# Side-chain preferences of a minibinder against a plasmid stabilization protein

The target was a plasmid stabilization protein from the Terrabacteria group, or possibly one domain of it. Its site consisted mainly of two helical segments and an adjoining strand, with nonpolar side chains interspersed among charged ones.

Target sequence: MEKMPRYKIVVSDRACQMLAVHVRFLAEKNPDAARKTKNELLHAIRSLAQMPERYPFLEAEFIPSNKYHKMFVDKWYLVLYQIQDEIVYVDFIVDCRQDYRWLVR

Starting 63-residue binder: HETPGEIFERLKRFFKETGDPVMLLVEVSLALENMIAAGASEEDIKRHEELRQVAIDAFWKLF

Structure prediction before any mutation:
């Protein structure tokens, strides 16, 4: 019997710190919303262990086409990741309302 | 008014009690920003940077 492939998830130190910055700024206004957003980001990232190719590639100026997959979480957060050898590399977690192109390069 | 040593012990206790690496990362990063701005000793900064790395490593275990 064949199992559904499960991808290993590797979150970069930078992406961890970006998540913490987002949670900190939200918590300054609404601690309960910050906890909810933290949990939603963690849950969404864990979901990439299965079928991570389901989300489209990011198409943005200064960023190579077909390099980063993009997954929106909680309306405003954009998780940028790459897939290689059944590993999902989460490289950035950005606020889509800001010009994140400078951060990603 | 906490000293850097008191902050360090409070953050370690927080993590022991909650097991929440994300909130530890949030709190220790804020403490580091404040300590650096206040001119805290290199020893105090270094031990908090090590605690920040503990938070990052524990964050990875969530996946």
């Amino acid at each position: 019997m064949e199992k559904m492939p499960r991808y290993k998830i590797v979150v970069s130190d930078r992406a961890c710190q970006m998540l913490a910055v987002h949670v900190r700024f939200l918590a300054e206004k609404n601690p309960d919303a910050a906890r909810k957003t933290k949990n939603e980001l963690l849950h969404a990232i864990r979901s990439l262990a299965q079928m991570p190719e389901r989300y489209p590639f990011l198409e943005a100026e200064f960023i190579p086409s077909n390099k980063y997959h993009k997954m929106f979480v909680d309306k405003w957060y954009l998780v940028l990741y790459q897939i290689q050898d059944e590993i999902v590399y989460v490289d950035f977690i950005v606020d889509c309302r800001q010009d994140y192109r400078w951060l990603v390069r | 008014h906490e000293t850097p040593g008191e902050i360090f012990e409070r953050l370690k206790r927080f993590f022991k009690e909650t097991g929440d690496p994300v909130m530890l990362l949030v709190e220790v990063s804020l403490a580091l920003e404040n300590m650096i701005a206040a001119g805290a000793s290199e020893e105090d900064i270094k031990r908090h940077e090590e605690l920040r790395q503990v938070a990052i490593d524990a964050f990875w275990k969530l996946f």

Each variant carried one mutation and was ranked against the best design so far. All structures and outcomes were computed rather than measured, so every effect on binding is a prediction. Residues belong to the binder unless assigned to the target.

## Helix 2 and the preceding loop

Mutating V to Y at position 22 appeared to leave predicted affinity far lower. In the starting design, this helix 2 valine rested against target K38 and L42, whereas the variant could not be placed reliably on the target. The aromatic ring was probably too large for the space that valine occupied.

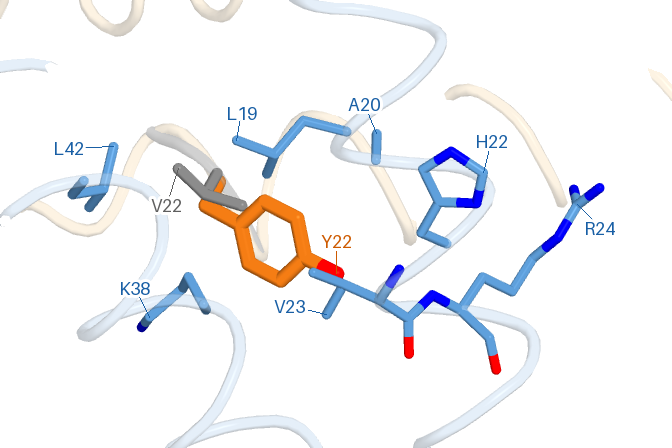
V to Y at position 22, laid onto the earlier pose near target V23, K38 and L42, with the old side chain gray, the new one orange and target residues blue. Only one of the repeated predictions is pictured each time, with dashes for its possible hydrogen bonds; the text follows the consensus of the predictions, so the two can differ.

Consider D to Y at position 20, which greatly worsened predicted binding. The loop aspartate had formed a salt bridge with target K38, and no dependable binding mode emerged with tyrosine. Loss of the negative charge was a likely cause, possibly compounded by bulk.

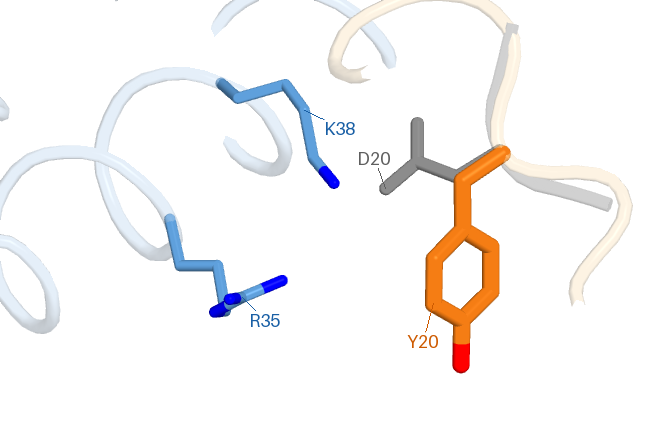
D to Y at position 20, laid onto the earlier pose, with target R35 and K38.

The variant with L to A at position 25 was predicted to bind less tightly than the best design so far. L25, on helix 2, had lain against target C16 and A20, and the variant's placement was uncertain. A methyl group presumably covered too little of this nonpolar patch.

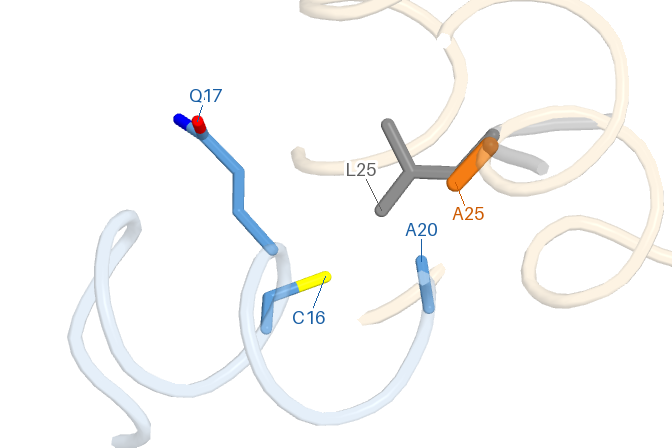
L to A at position 25, with target C16, Q17 and A20.

## Helix 3

For L to D at position 62, the prediction was reduced binding. The leucine had contacted target L42 while its backbone hydrogen-bonded to target R46. No trustworthy arrangement was found with aspartate, which may have been costly to strip of water beside a hydrophobic residue.

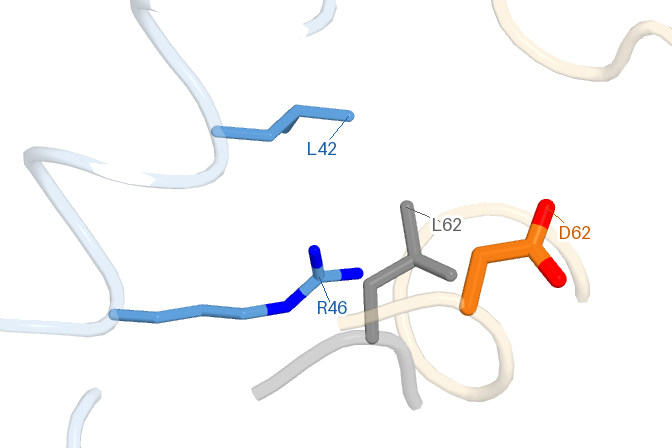
L to D at position 62, with target L42 and R46.

Introduced into helix 3, Q to K at position 53 was roughly neutral for modelled binding and was not kept. Glutamine had only grazed target D13; lysine found no lasting partner, and W60 lost its packing against target V11. A nearby opposite charge was evidently not enough to produce a salt bridge.

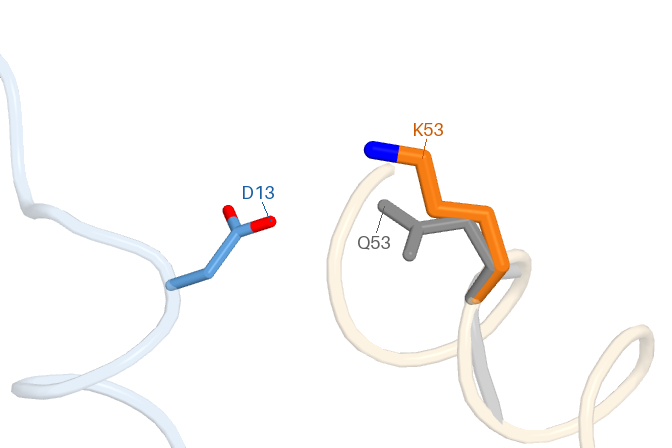
Q to K at position 53, with target D13.

## The loop and the faces of both helices

The binder bearing D to N at position 20 was predicted to engage the target far less tightly than the starting design, still the best so far. Its position on the target was unresolved. Since asparagine is close to aspartate in size but neutral, the result pointed to the charge pairing with target K38.

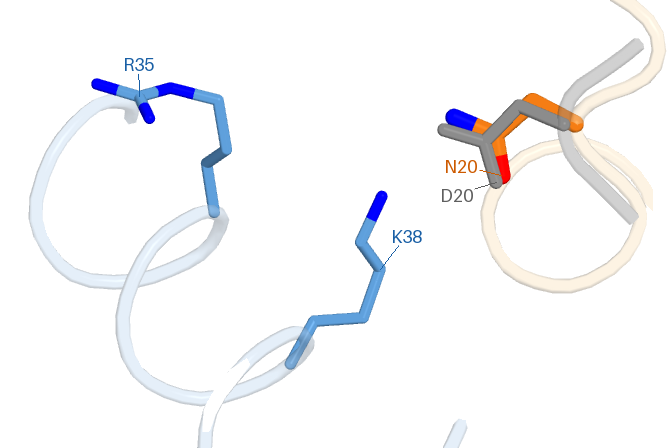
D to N at position 20, with target R35 and K38.

Changing V to G at position 26 seemed to raise predicted affinity, and this variant became the best design so far. Valine had pressed against target A20, V23 and R24, while glycine only brushed target A20, V21 and R24. Elsewhere, V22 gained target A20 and V23 and L25 gained target Q17, although F63 lost target I9 and R46. Glycine usually destabilizes a helix, but removing the side chain may have let helix 2 settle closer to the target.

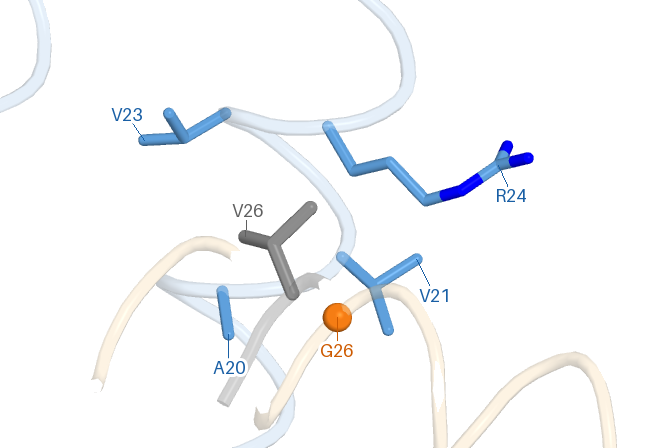
V to G at position 26, with target A20, V21, V23 and R24.

Next came L to Y at position 62, which left computed binding about the same and was not retained. Tyrosine preserved both the packing against target L42 and the backbone hydrogen bond to target R46, suggesting that a ring could stand in for leucine. F63 regained target R46, but I56 lost target Q17, and W60 lost its hydrogen bonds to target V11 and D13.

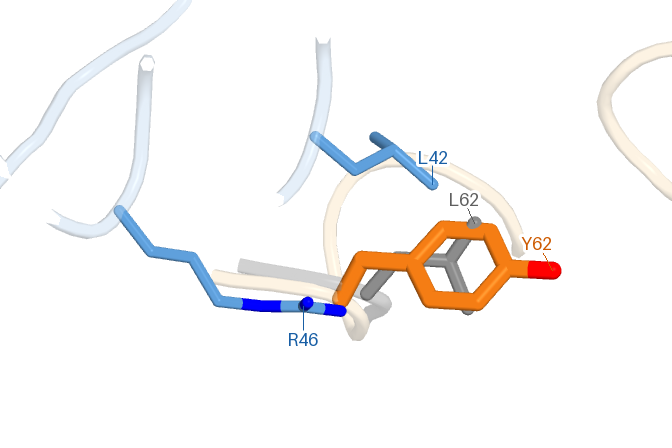
L to Y at position 62, with target L42 and R46.

The variant with G to A at position 26 was expected to bind less tightly than the best design so far. Alanine sat against target A20 and R24, which glycine had scarcely reached, while I56 lost target Q17. Even a methyl group may have held the helices apart, despite making closer contact itself.

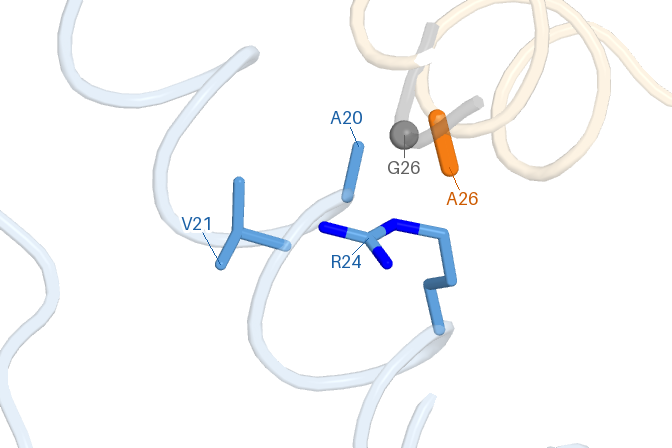
G to A at position 26, with target A20, V21 and R24.

When F to D at position 59 was examined, predicted binding fell. From helix 3, the ring had covered target C16, L19 and L42, a nonpolar surface probably ill suited to a carboxylate, and aspartate held no stable contact. W60 shifted from target V11 and D13 to target C16 and L42, and R52 met target Q17, suggesting a rearranged interface.

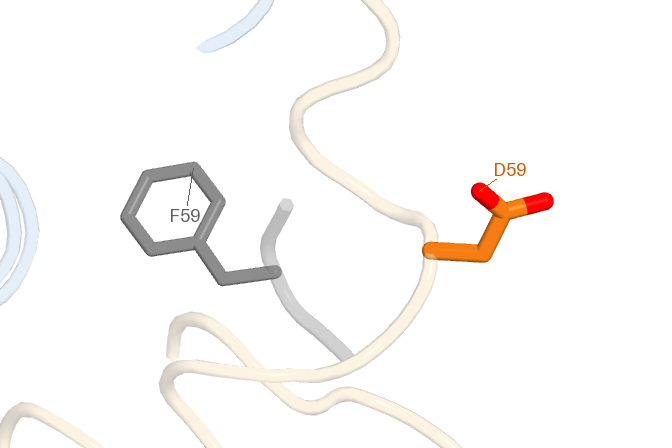
F to D at position 59, with the old binder laid onto the new pose.

Placed in helix 2, L to M at position 25 was a large setback for predicted binding. Leucine had fitted against target C16, Q17 and A20, but methionine yielded no convincing complex. Both are hydrophobic, so leucine's branched, less flexible shape probably mattered.

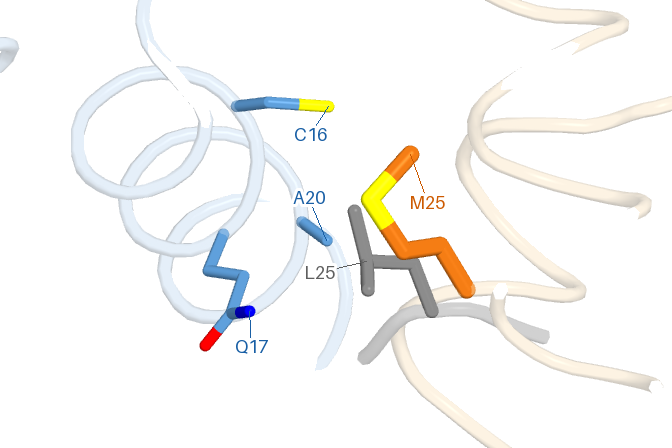
L to M at position 25, with target C16, Q17 and A20.

The binder bearing D to N at position 20, now alongside G26, was modelled as engaging the target less tightly than the best design so far. Aspartate had only skimmed target K38 in this background, and asparagine made no persistent contact. L30 gained target F25, while W60 lost its hydrogen bonds to target V11 and D13. The negative charge may have been useful even without a close salt bridge.

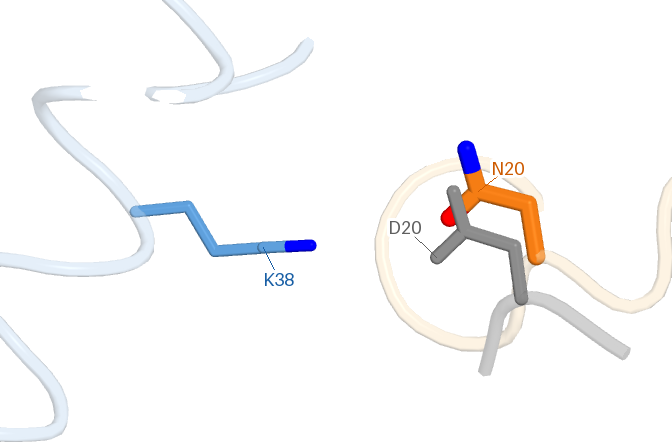
D to N at position 20, with target K38.

In the G26 background, L to A at position 25 appeared to lower predicted affinity. Leucine's coverage of target C16, Q17 and A20 dwindled to a marginal touch on target A20. A new hydrogen bond from Q53 to target D13 apparently did not compensate.

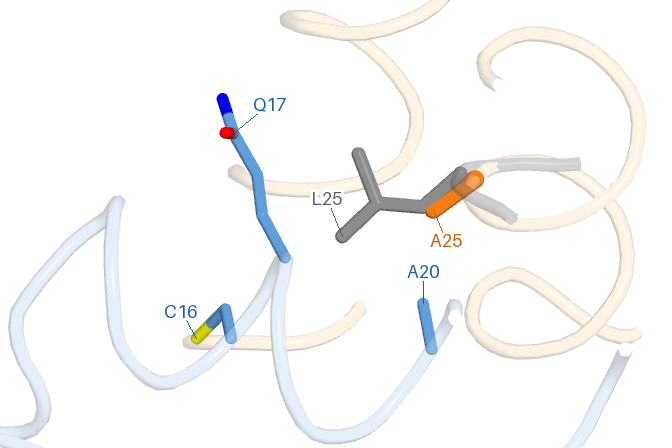
L to A at position 25, with target C16, Q17 and A20.

## Helix 3 opposite target D13 and C16

Consider W to K at position 60, which greatly improved predicted binding and was carried forward with G26. Tryptophan had lain against target V10 and V11, hydrogen-bonding to the target's V11 backbone and to its D13. Lysine instead ran alongside target D13 and C16 and formed a salt bridge with that aspartate, while F63 recovered target I9. The gain plausibly came from a flexible side chain that offered both a complementary charge and a nonpolar stem.

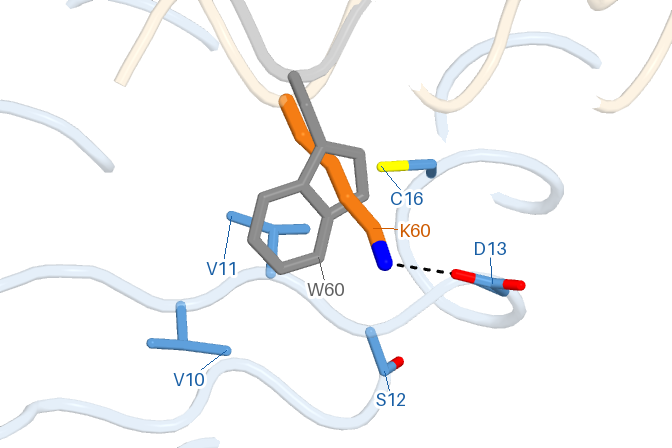
W to K at position 60, with target V10, V11, S12, D13 and C16.

The variant with F to N at position 59 was predicted to bind about as tightly as the best design so far and was set aside. Asparagine kept target C16 but gave up target L19 and L42, and F63 lost target I9. New contacts on helix 2 may have offset this, as V22 reached target L19 and M23 reached target R24 and A27.

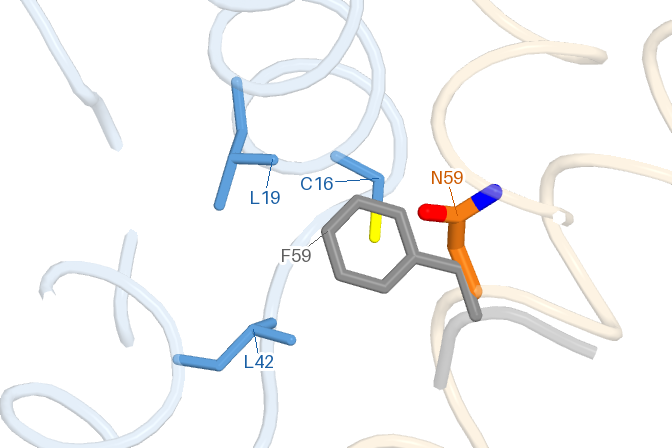
F to N at position 59, with target C16, L19 and L42.

For F to I at position 59, the prediction was enhanced binding, and the mutation joined G26 and K60 in the best design so far. Of the ring's partners, isoleucine retained only target C16. V22 gained target L19, M23 gained target A27, and L30 replaced E27 against target R24. A smaller residue may have let helix 2 seat differently, with isoleucine suiting the nonpolar surroundings better than asparagine or aspartate.

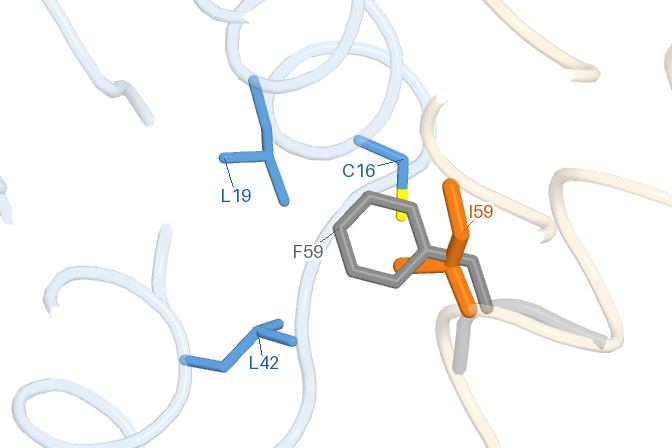
F to I at position 59, with target C16, L19 and L42.

## The loop, helix 2 and the C-terminus

Introduced into the loop, D to E at position 20 was about neutral for computed binding, and aspartate was retained. Either acid formed the salt bridge with target K38, although M23 lost target A27 in the variant. Charge seemed to matter more here than exact length.

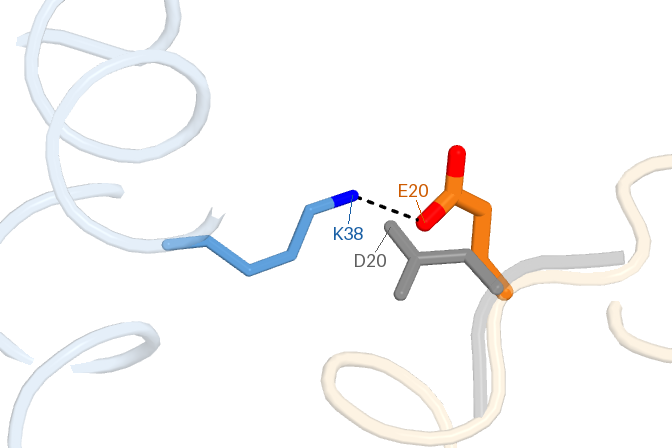
D to E at position 20, with target K38.

The binder bearing L to M at position 25, now with I59 and K60 present, was predicted to engage the target less tightly than the best design so far. Methionine kept leucine's contacts with target Q17 and A20 but missed target C16, again suggesting a preference for leucine's shape.

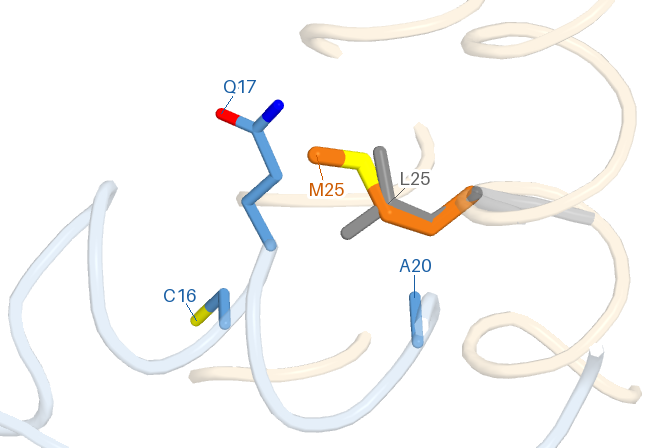
L to M at position 25, with target C16, Q17 and A20.

Mutating F to N at position 63 seemed to leave predicted affinity lower. The terminal phenylalanine had nestled among target I9, V11, L42, I45 and R46, whereas asparagine reached only target I9. The small polar amide probably could not fill this largely hydrophobic space between strand and helix.

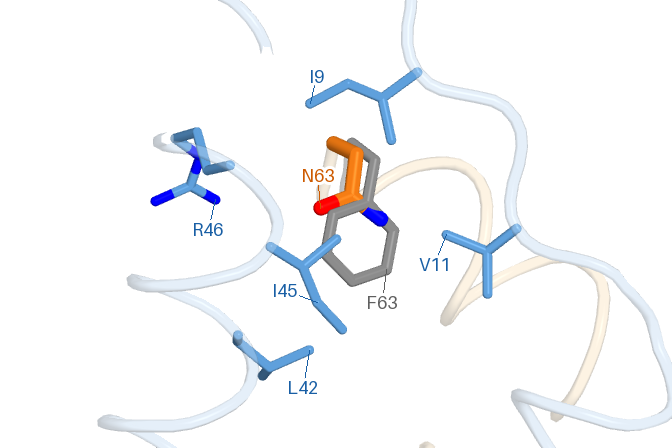
F to N at position 63, with target I9, V11, L42, I45 and R46.

## The interface as a whole

The best design overall combined V to G at position 26, F to I at position 59 and W to K at position 60. Its predicted binding was far better than that of the starting design, and its interface was modelled with confidence.

Final sequence: HETPGEIFERLKRFFKETGDPVMLLGEVSLALENMIAAGASEEDIKRHEELRQVAIDAIKKLF

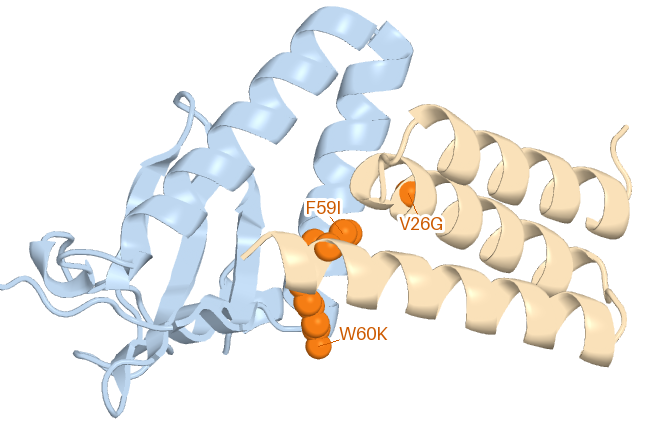
The final complex, with the target pale blue, the binder pale orange and side chains that differ from the start shown as orange spheres.

The predictions favored hydrophobic packing supported by complementary charges, with an acid at position 20 facing target K38 and lysine at position 60 facing target D13. On helix 2, they favored compact valine at position 22, leucine at position 25 against target C16, Q17 and A20, and no side chain at position 26. Toward the C-terminus, they favored isoleucine at position 59 against target C16, leucine or tyrosine at position 62 against target L42, and phenylalanine at position 63 between the target's strand and helix.

The same predictions argued against neutralizing position 20, placing tyrosine at 22, substituting alanine or methionine at 25, or adding even a methyl group at 26. They also disfavored aspartate at 59 or 62, tryptophan in place of lysine at 60, and a small polar residue at 63.